The site on this target posed a problem of mixed chemistry: positively charged lysines and arginines lay among polar amides, small alanines and aromatic rings. A binder had to accommodate charge, hydrogen bonding and nonpolar packing on the same surface. The target was the DNA repair enzyme methylated-DNA--[protein]-cysteine S-methyltransferase from Aliarcobacter thereius, possibly a single domain of it, and the binder was a helical minibinder of 83 residues.

Target sequence: MNSESKIFFSSFTIHKITFQVISYDSDLIYLSPFSKDFNKSLEFFKKELNSEYVEKNDEEFIKLKEELIEYFNNKRVSFTISYKTFGTEFQKKVWNILTTIPYGKTISYKEEASMLGNEKAFRAVANANGRNRISIIIPCHRVISHNGEIGGYTGGIDIKKELLRVESINQKY

Starting binder: MLTLEELAAARMVANAGDKEEKELFKKLLQKYAEQNGISVDEAEDAVDKANDEYEENLELLEKHIAKVNEQYGVEELKKLVAQ

Modelled complex:
């Protein structure tokens, strides 16, 4: 059954950020700044998809690379890349809310939790944000602490600051 | 002995927390790994699995959130580190 579908992966550098990416059945399933946990993520997907066939394939990700280049050059505010998420029903609800945050805007963890229907869940919401495997496209970088502090980010707080800076360029003036 | 539930609560506090809460969680993660004879990576996997189990059952998740909000803050994490 799984012999016809392959897990493809690649790595590339855009805007001085090295990204690692994974796809399955033509859907993006992983996009992250460099992480020491990449092999762990790959093993997770092998189990989740019941697929042992993994292959590096740079050409699988050409459209994604083009859209990311446009994003970092301030020429793209949304993506057309097909993707799938893997996670709990709560995580998927949180990630769906993230996709509604407009480019160049931020909300707090409490605001995000309120949109889910329970402002008291902001710590659980923050945990789910940290479990996001599809950086930038699912824009967890657009959520900050209610006191205005950046908060955490997969790949490090410096990358989160840079993403927010990139998105703010059109709004400086 | 530090329990998985306590470690999961500390994770939740740290994920929305400041530097101190994050450092306390790192200490608790190391303590849990040491107590159970596992690596820190394996302890982190255990925490992630525990949180996923809460997240698969809204009633359990809401009870966990309420417990964390009521019982866990910086002072409780410090006590867990010290015990």
């Amino acid at each position: 059954m799984n012999s016809e579908s392959k897990i493809f992966f690649s790595s590339f550098t855009i805007h001085k950020i090295t990204f690692q990416v994974i796809s399955y059945d033509s859907d993006l399933i992983y996009l992250s700044p460099f992480s020491k946990d990449f092999n762990k993520s790959l093993e997770f997907f092998k189990k989740e998809l019941n697929s042992e066939y993994v292959e590096k394939n740079d050409e699988e990700f050409i459209k994604l690379k083009e859209e990311l280049i446009e994003y970092f050059n301030n020429k793209r505010v949304s993506f057309t890349i097909s993707y799938k998420t893997f996670g709990t029903e709560f995580q998927k609800k949180v990630w769906n809310i993230l996709t509604t945050i407009p480019y160049g805007k931020t909300i707090s963890y409490k605001e995000e939790a309120s949109m889910l229907g329970n402002e008291k869940a902001f710590r659980a919401v923050a945990n789910a944000n940290g479990r996001n495997r599809i950086s930038i496209i699912i824009p967890c970088h657009r959520v900050i602490s209610h006191n205005g502090e950046i908060g955490g980010y997969t790949g490090g707080i410096d990358i989160k600051k840079e993403l927010l800076r990139v998105e703010s360029i059109n709004q400086k003036y | 002995m530090l329990t998985l539930e306590e470690l999961a609560a500390a994770r939740m506090v740290a994920n929305a927390g400041d530097k101190e809460e994050k450092e306390l969680f790192k200490k608790l993660l190391q303590k849990y790994a040491e107590q159970n004879g596992i690596s820190v990576d394996e302890a982190e996997d255990a925490v992630d699995k525990a949180n996923d189990e809460y997240e698969e059952n809204l009633e359990l998740l809401e009870k966990h959130i309420a417990k964390v909000n009521e019982q866990y803050g910086v002072e409780e994490l410090k006590k867990l580190v010290a015990q």

All structures and effects on binding described here came from computation, and none was measured in an experiment.

In the starting model, the binder's first helix lay against target residues Phe122, Arg123, Ala124, Ala126 and Asn127. Its third helix presented acidic side chains to the target's Lys40, Thr88, Phe90, Gln91 and Arg131, and its fourth reached Phe90, Lys120, Ala121 and Ala124. Each round introduced one substitution into the parent sequence, meaning the best design up to that point.

## Round 1: position 41

The substitution p.Asp41Trp underperformed in silico. Asp41, in the binder's third helix, had only grazed target Lys40, and tryptophan found no lasting partner. Binder Glu55 gained a hydrogen bond to target Asn127, but this did not compensate. A large aromatic ring may have been a poor match for this polar edge of the site, although the contacts showed no clear cause. The parent sequence was retained.

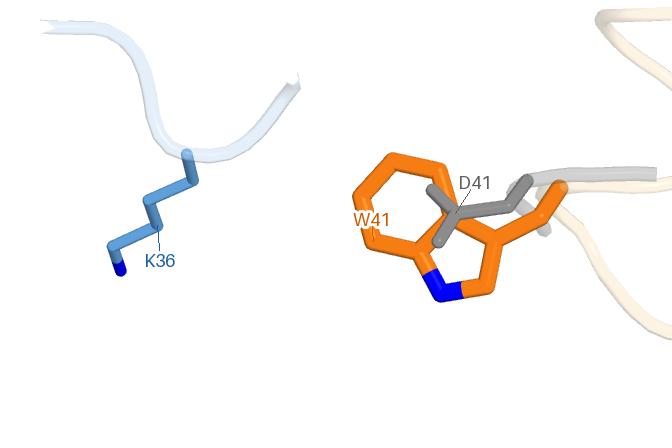
Close-up of p.Asp41Trp near target Lys36, with the old side chain in gray, the new one in orange and target residues in blue. Each close-up shows one of several predicted models, with close polar atoms joined by dashes; the text goes by what most predictions agree on, which may be fewer bonds.

## Round 2: position 72

Introducing p.Tyr72Phe was predicted to be neutral. The substitution removed a hydroxyl group from a binder loop, where neither ring made steady contact with the target. The hydroxyl apparently contributed little, and with nothing gained, tyrosine stayed.

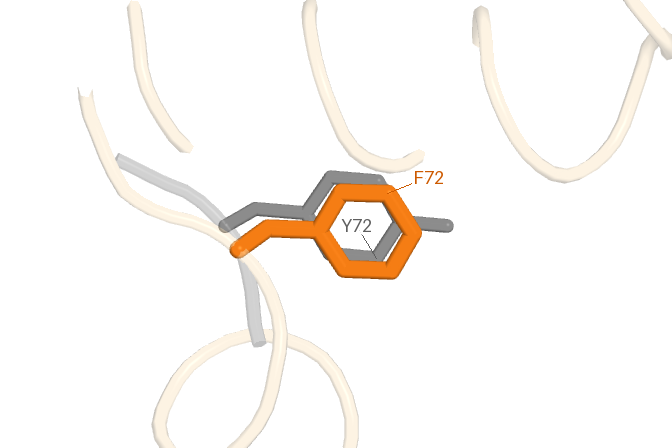
Close-up of p.Tyr72Phe, with no target residue near enough to be drawn.

## Round 3: position 69

With p.Asn69Leu, the modelled interface deteriorated. Asn69, in the binder's fourth helix, had formed a hydrogen bond to the backbone of target Lys120. Leucine, similar in size but nonpolar, could not do so and merely brushed target Arg123. Binder Glu56 also lost its packing against target Thr88, as did binder Ile65 against target Ala124. A hydrocarbon side chain probably suited these polar surroundings poorly, and it was discarded.

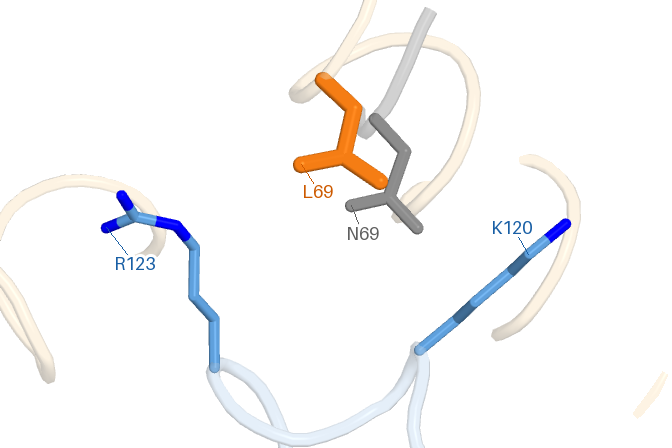
Close-up of p.Asn69Leu with target Lys120 and Arg123.

## Round 4: position 58

The p.Leu58Pro variant underperformed in silico by a wide margin. Leu58, in the fourth helix, had no steady target contact, whereas proline touched target Ala121 in a shifted binding pose. New contacts appeared, including a salt bridge from binder Glu62 to target Arg123. However, binder Leu61 left target Phe90, and binder Ile65 left target Ala121 and Ala124.

Proline lacks the backbone NH used in helical hydrogen bonding, so it may have distorted the helix that carried these nonpolar contacts. Leucine was kept.

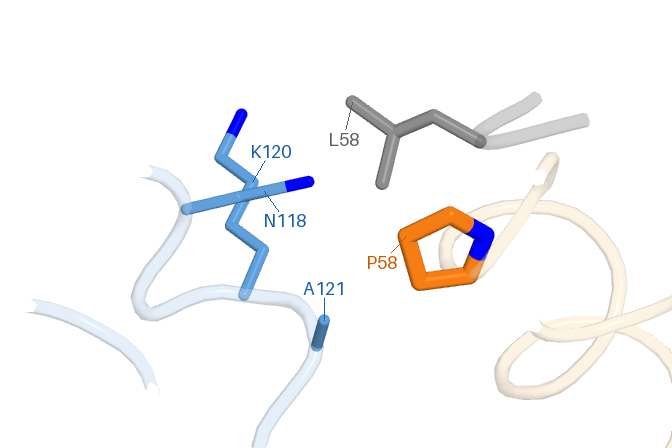
Close-up of p.Leu58Pro with target Asn118, Lys120 and Ala121, the old binder laid onto the new pose.

## Round 5: position 56

The substitution p.Glu56His was predicted to be deleterious. Glu56, in the third helix, had rested against target Thr88, and histidine did the same, so the contacts did not account for the result. One possibility was that glutamate's negative charge or flexibility mattered near this largely basic site. The parent sequence stood.

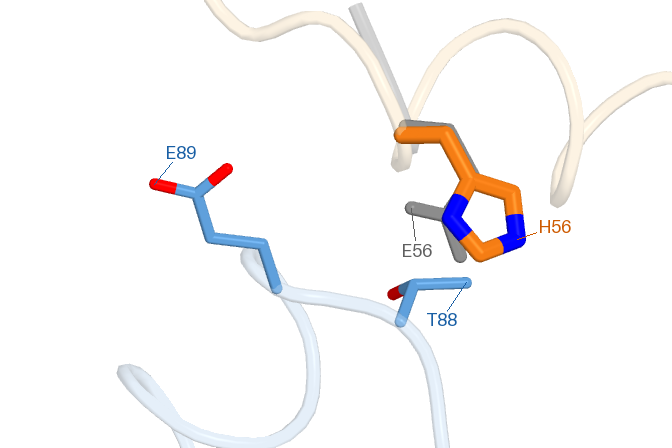
Close-up of p.Glu56His with target Thr88 and Glu89.

## Round 6: position 41

Unchanged performance in silico followed p.Asp41Pro, which was not adopted. Like tryptophan, proline gave up the faint contact with target Lys40 and made no steady replacement. That contact therefore seemed dispensable, and the earlier penalty more likely arose from tryptophan itself, perhaps its bulk. Proline is often tolerated near the start of a helix, which may have helped here.

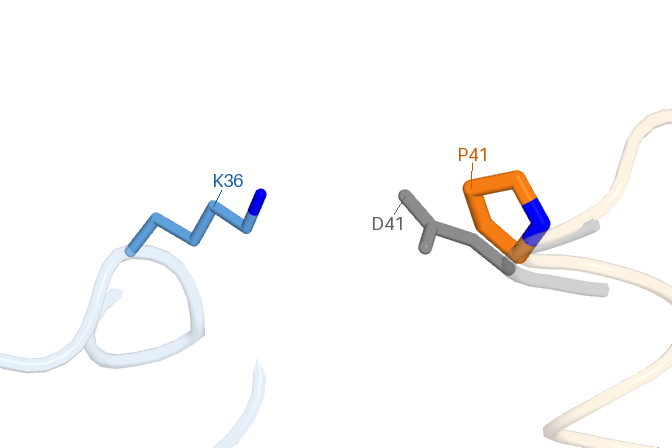
Close-up of p.Asp41Pro near target Lys36.

## Round 7: position 16

The modelled interface deteriorated with p.Ala16Phe. Ala16, in the binder's first helix, had nestled against target Phe122 and Arg123. The much larger phenylalanine lay against target Tyr109 and Ala126 instead. The original spot probably had room for little more than a methyl group, and the ring's new partners did not appear to repay the loss. Alanine remained.

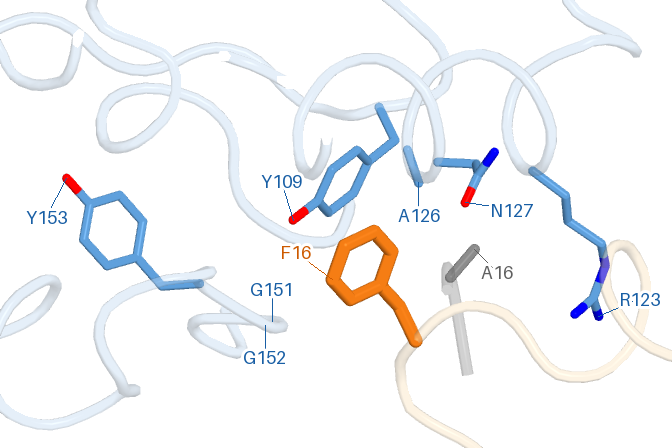
Close-up of p.Ala16Phe with nearby target residues, including Tyr109, Arg123, Ala126 and Asn127.

## Round 8: position 51

The p.Asn51Thr variant outperformed the parent sequence in silico. Asn51, in the third helix, had made only glancing contact with target Asn127, and threonine lightly touched both Asn127 and Arg131. The clearer changes were in the binder's first helix, where Arg11 gained a hydrogen bond to target Asn127 and Met12 packed against it. Against this, Arg11 came near the like charge of target Arg131, and binder Glu55 lost its packing on target Gln91 while keeping the hydrogen bond.

The benefit was plausibly indirect, with the compact threonine letting neighbouring side chains settle around Asn127. This variant became the parent sequence.

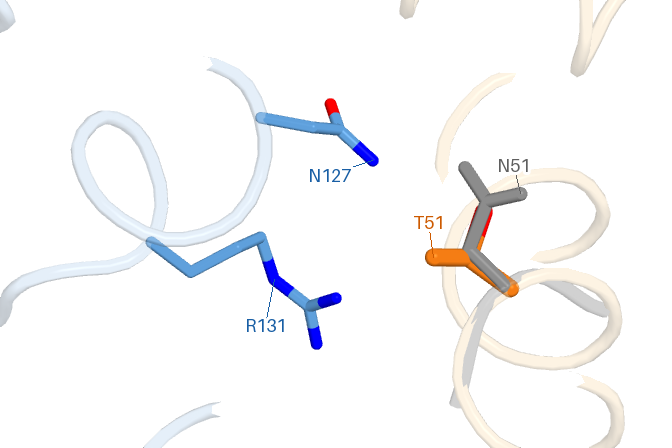
Close-up of p.Asn51Thr with target Asn127 and Arg131.

## Round 9: position 69

The predicted effect of p.Asn69Arg was neutral. Arginine gave up the hydrogen bond to the target's Lys120 backbone and placed a positive charge near target Arg123. The pose shifted: binder Val13 and Ala16 lost their packing on Arg123, and binder Leu61 left target Phe90. In exchange, binder Lys22 reached target Gly151, the backbone of binder Asp48 hydrogen-bonded to target Arg131, and binder Thr51 bonded to target Asn127.

Gains and losses apparently cancelled, and asparagine was kept. The lost hydrogen bond alone now seemed insufficient to explain leucine's penalty.

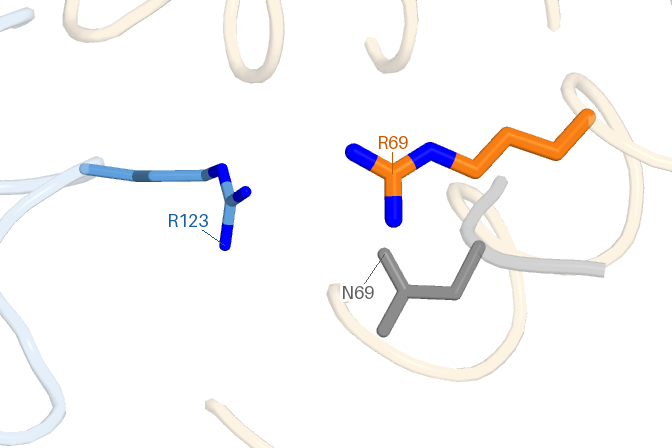
Close-up of p.Asn69Arg with target Arg123, the old binder laid onto the new pose.

## Round 10: position 48

Performance in silico stayed level with p.Asp48Glu. Both acids, at this position in the third helix, packed against target Arg131 and formed a salt bridge with it. The pose moved, and binder Arg11 and Met12 released target Asn127. Meanwhile, binder Glu21 formed a salt bridge with target Arg123, and backbone hydrogen bonds appeared from binder Val13 to Arg123 and from binder Glu55 to target Phe90. Either length of acidic side chain seemed adequate, and the parent sequence kept aspartate.

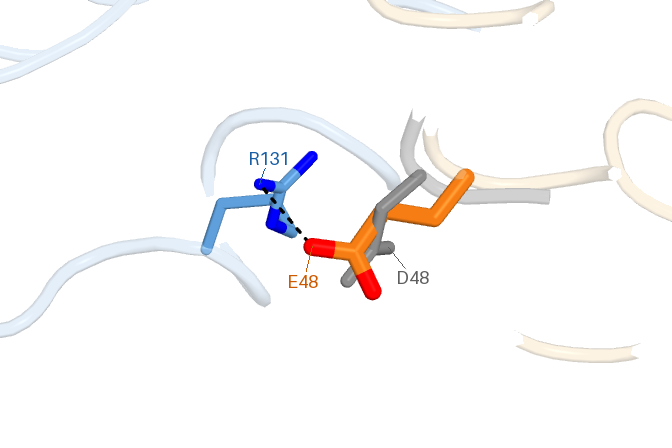
Close-up of p.Asp48Glu with target Arg131.

## Round 11: position 56

The substitution p.Glu56Leu was predicted to be strongly deleterious and was rejected. Leucine lost glutamate's packing against target Thr88 and found no other steady contact. Since histidine had kept that packing and still underperformed, its loss was unlikely to be the whole explanation. Both replacements removed a negative charge, and leucine also removed all side-chain polarity.

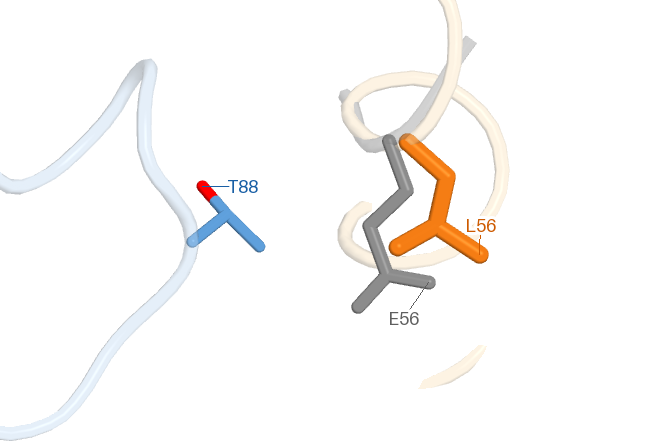
Close-up of p.Glu56Leu with target Thr88.

## Round 12: position 55

With p.Glu55Lys, the modelled interface deteriorated sharply. Glu55, in the third helix, had hydrogen-bonded to target Thr88 and Gln91 while packing against Thr88 and Phe90. The lysine variant could not be placed on the target with any confidence, so its contacts could not be interpreted. Replacing a hydrogen-bond acceptor with a positively charged donor probably disrupted a central anchor. Glutamate stayed.

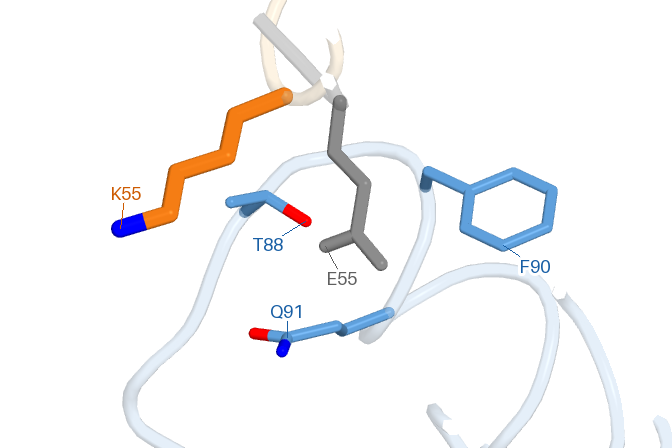
Close-up of p.Glu55Lys with target Thr88, Phe90 and Gln91.

## Round 13: position 48

The p.Asp48Tyr variant underperformed in silico and was dropped. Tyrosine still lay against target Arg131 but could not form the salt bridge. The Val13, Glu21 and Glu55 interactions gained by the binder in round 10 reappeared, while binder Met12 lost its packing on target Asn127 and Val13 its packing on target Arg123. Because glutamate had been tolerated and tyrosine was not, the charge pairing with Arg131 was the likeliest requirement.

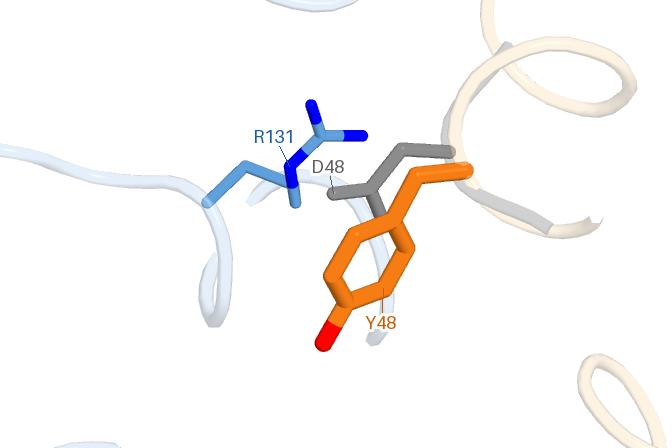
Close-up of p.Asp48Tyr with target Arg131.

## Round 14: position 56

Introducing p.Glu56Tyr was predicted to be highly deleterious. Tyrosine preserved the packing against target Thr88, and binder Leu58 gained contact with target Phe90, but binder Met12 and Val13 lost their packing on target Asn127 and Arg123, respectively. These changes did not readily explain so large a drop. Histidine, leucine and tyrosine had all fallen short, which suggested a preference for a flexible acidic side chain, and glutamate was retained.

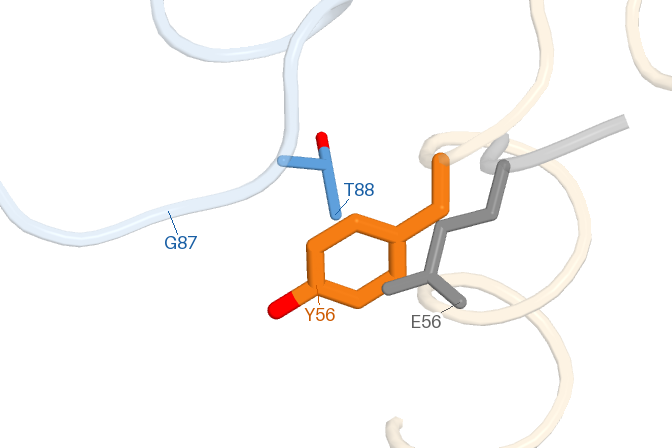
Close-up of p.Glu56Tyr with target Gly87 and Thr88.

## Round 15: position 15

The modelled interface improved with p.Asn15Ser. Asn15, in the first helix, had packed against target Ala126 and Asn127 and hydrogen-bonded to Asn127. Serine preserved all of this with a smaller side chain, and binder Asp18 came into contact with target Glu149. A closer fit of the helix was a possible cause, although the contacts changed too little to establish it. The substitution joined Thr51 in the new parent sequence.

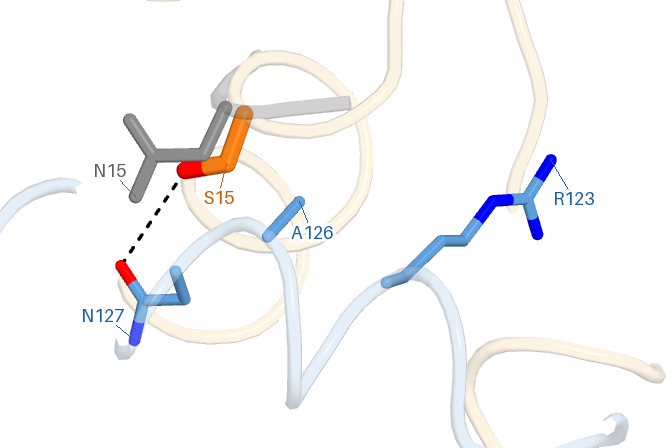
Close-up of p.Asn15Ser with target Arg123, Ala126 and Asn127.

## Round 16: position 69

The substitution p.Asn69Asp was predicted to be neutral and was not carried forward. Aspartate exchanged the hydrogen bond to the target's Lys120 backbone for packing against that residue and a salt bridge with target Arg123. Binder Val68 also met Arg123, while binder Asp18 lost contact with target Glu149. The new salt bridge thus brought no net gain. With both charges tolerated and leucine disfavored, this position appeared to need polarity more than any particular bond.

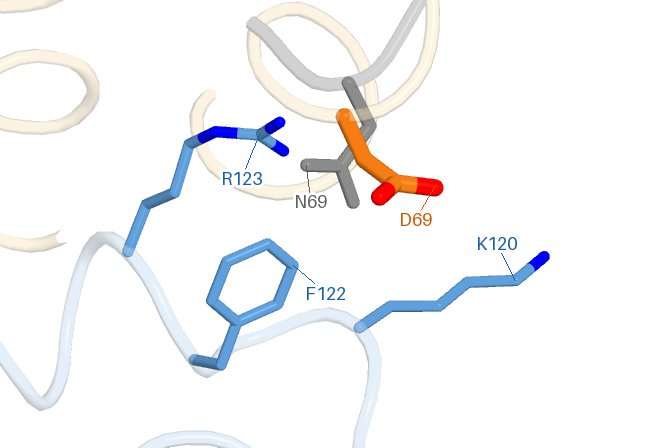
Close-up of p.Asn69Asp with target Lys120, Phe122 and Arg123.

## Round 17: position 54

The modelled interface was essentially unaffected by p.Tyr54Phe. Neither ring, at this position in the third helix, engaged the target steadily. The hydroxyl therefore seemed unimportant to the interface, and the parent sequence was left as it was.

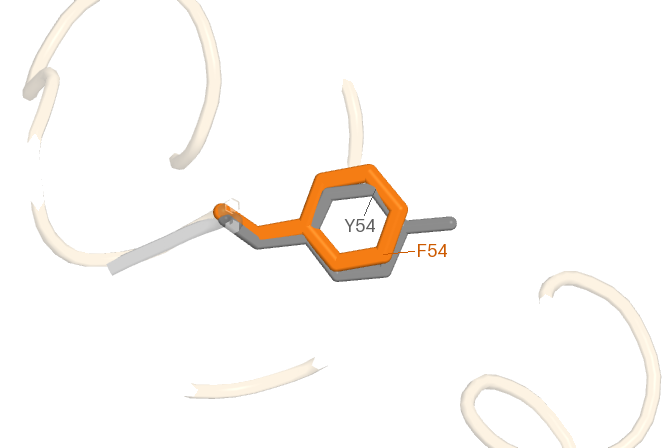
Close-up of p.Tyr54Phe, with no target residue near enough to be drawn.

## What the predictions favored

The best design combined p.Asn51Thr and p.Asn15Ser. It far outperformed the starting binder in silico, and its interface was predicted with confidence.

Final binder: MLTLEELAAARMVASAGDKEEKELFKKLLQKYAEQNGISVDEAEDAVDKATDEYEENLELLEKHIAKVNEQYGVEELKKLVAQ

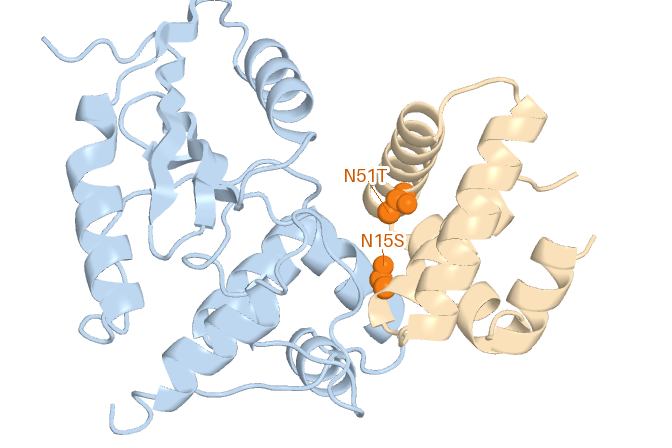
The whole final complex, with the target in pale blue, the binder in pale orange and the side chains that differ from the start as orange spheres.

The predictions favored an acidic face on the binder's third helix. Glu55 supplied hydrogen bonds to target Thr88 and Gln91, position 48 accepted either acid opposite target Arg131, and glutamate was the best residue tried at position 56, beside Thr88. Binder Asp52 paired with Arg131 and Gln91, and Asp45 with target Lys40, although neither was varied.

Around target Phe122, Arg123, Ala126 and Asn127, the models favored compact binder side chains: alanine at 16, serine at 15 and threonine at 51, with Arg11 and Met12 also engaging Asn127. Nonpolar packing came from binder Leu61 against target Phe90 and from binder Ile65 against target Ala121 and Ala124, while binder position 69 preferred a polar residue.

The binder changes predicted to be worth avoiding were charge reversal at 55, loss of the acid at 48 or 56, bulky aromatic rings at 16 or 41, leucine at 69, and proline at 58 in the fourth helix.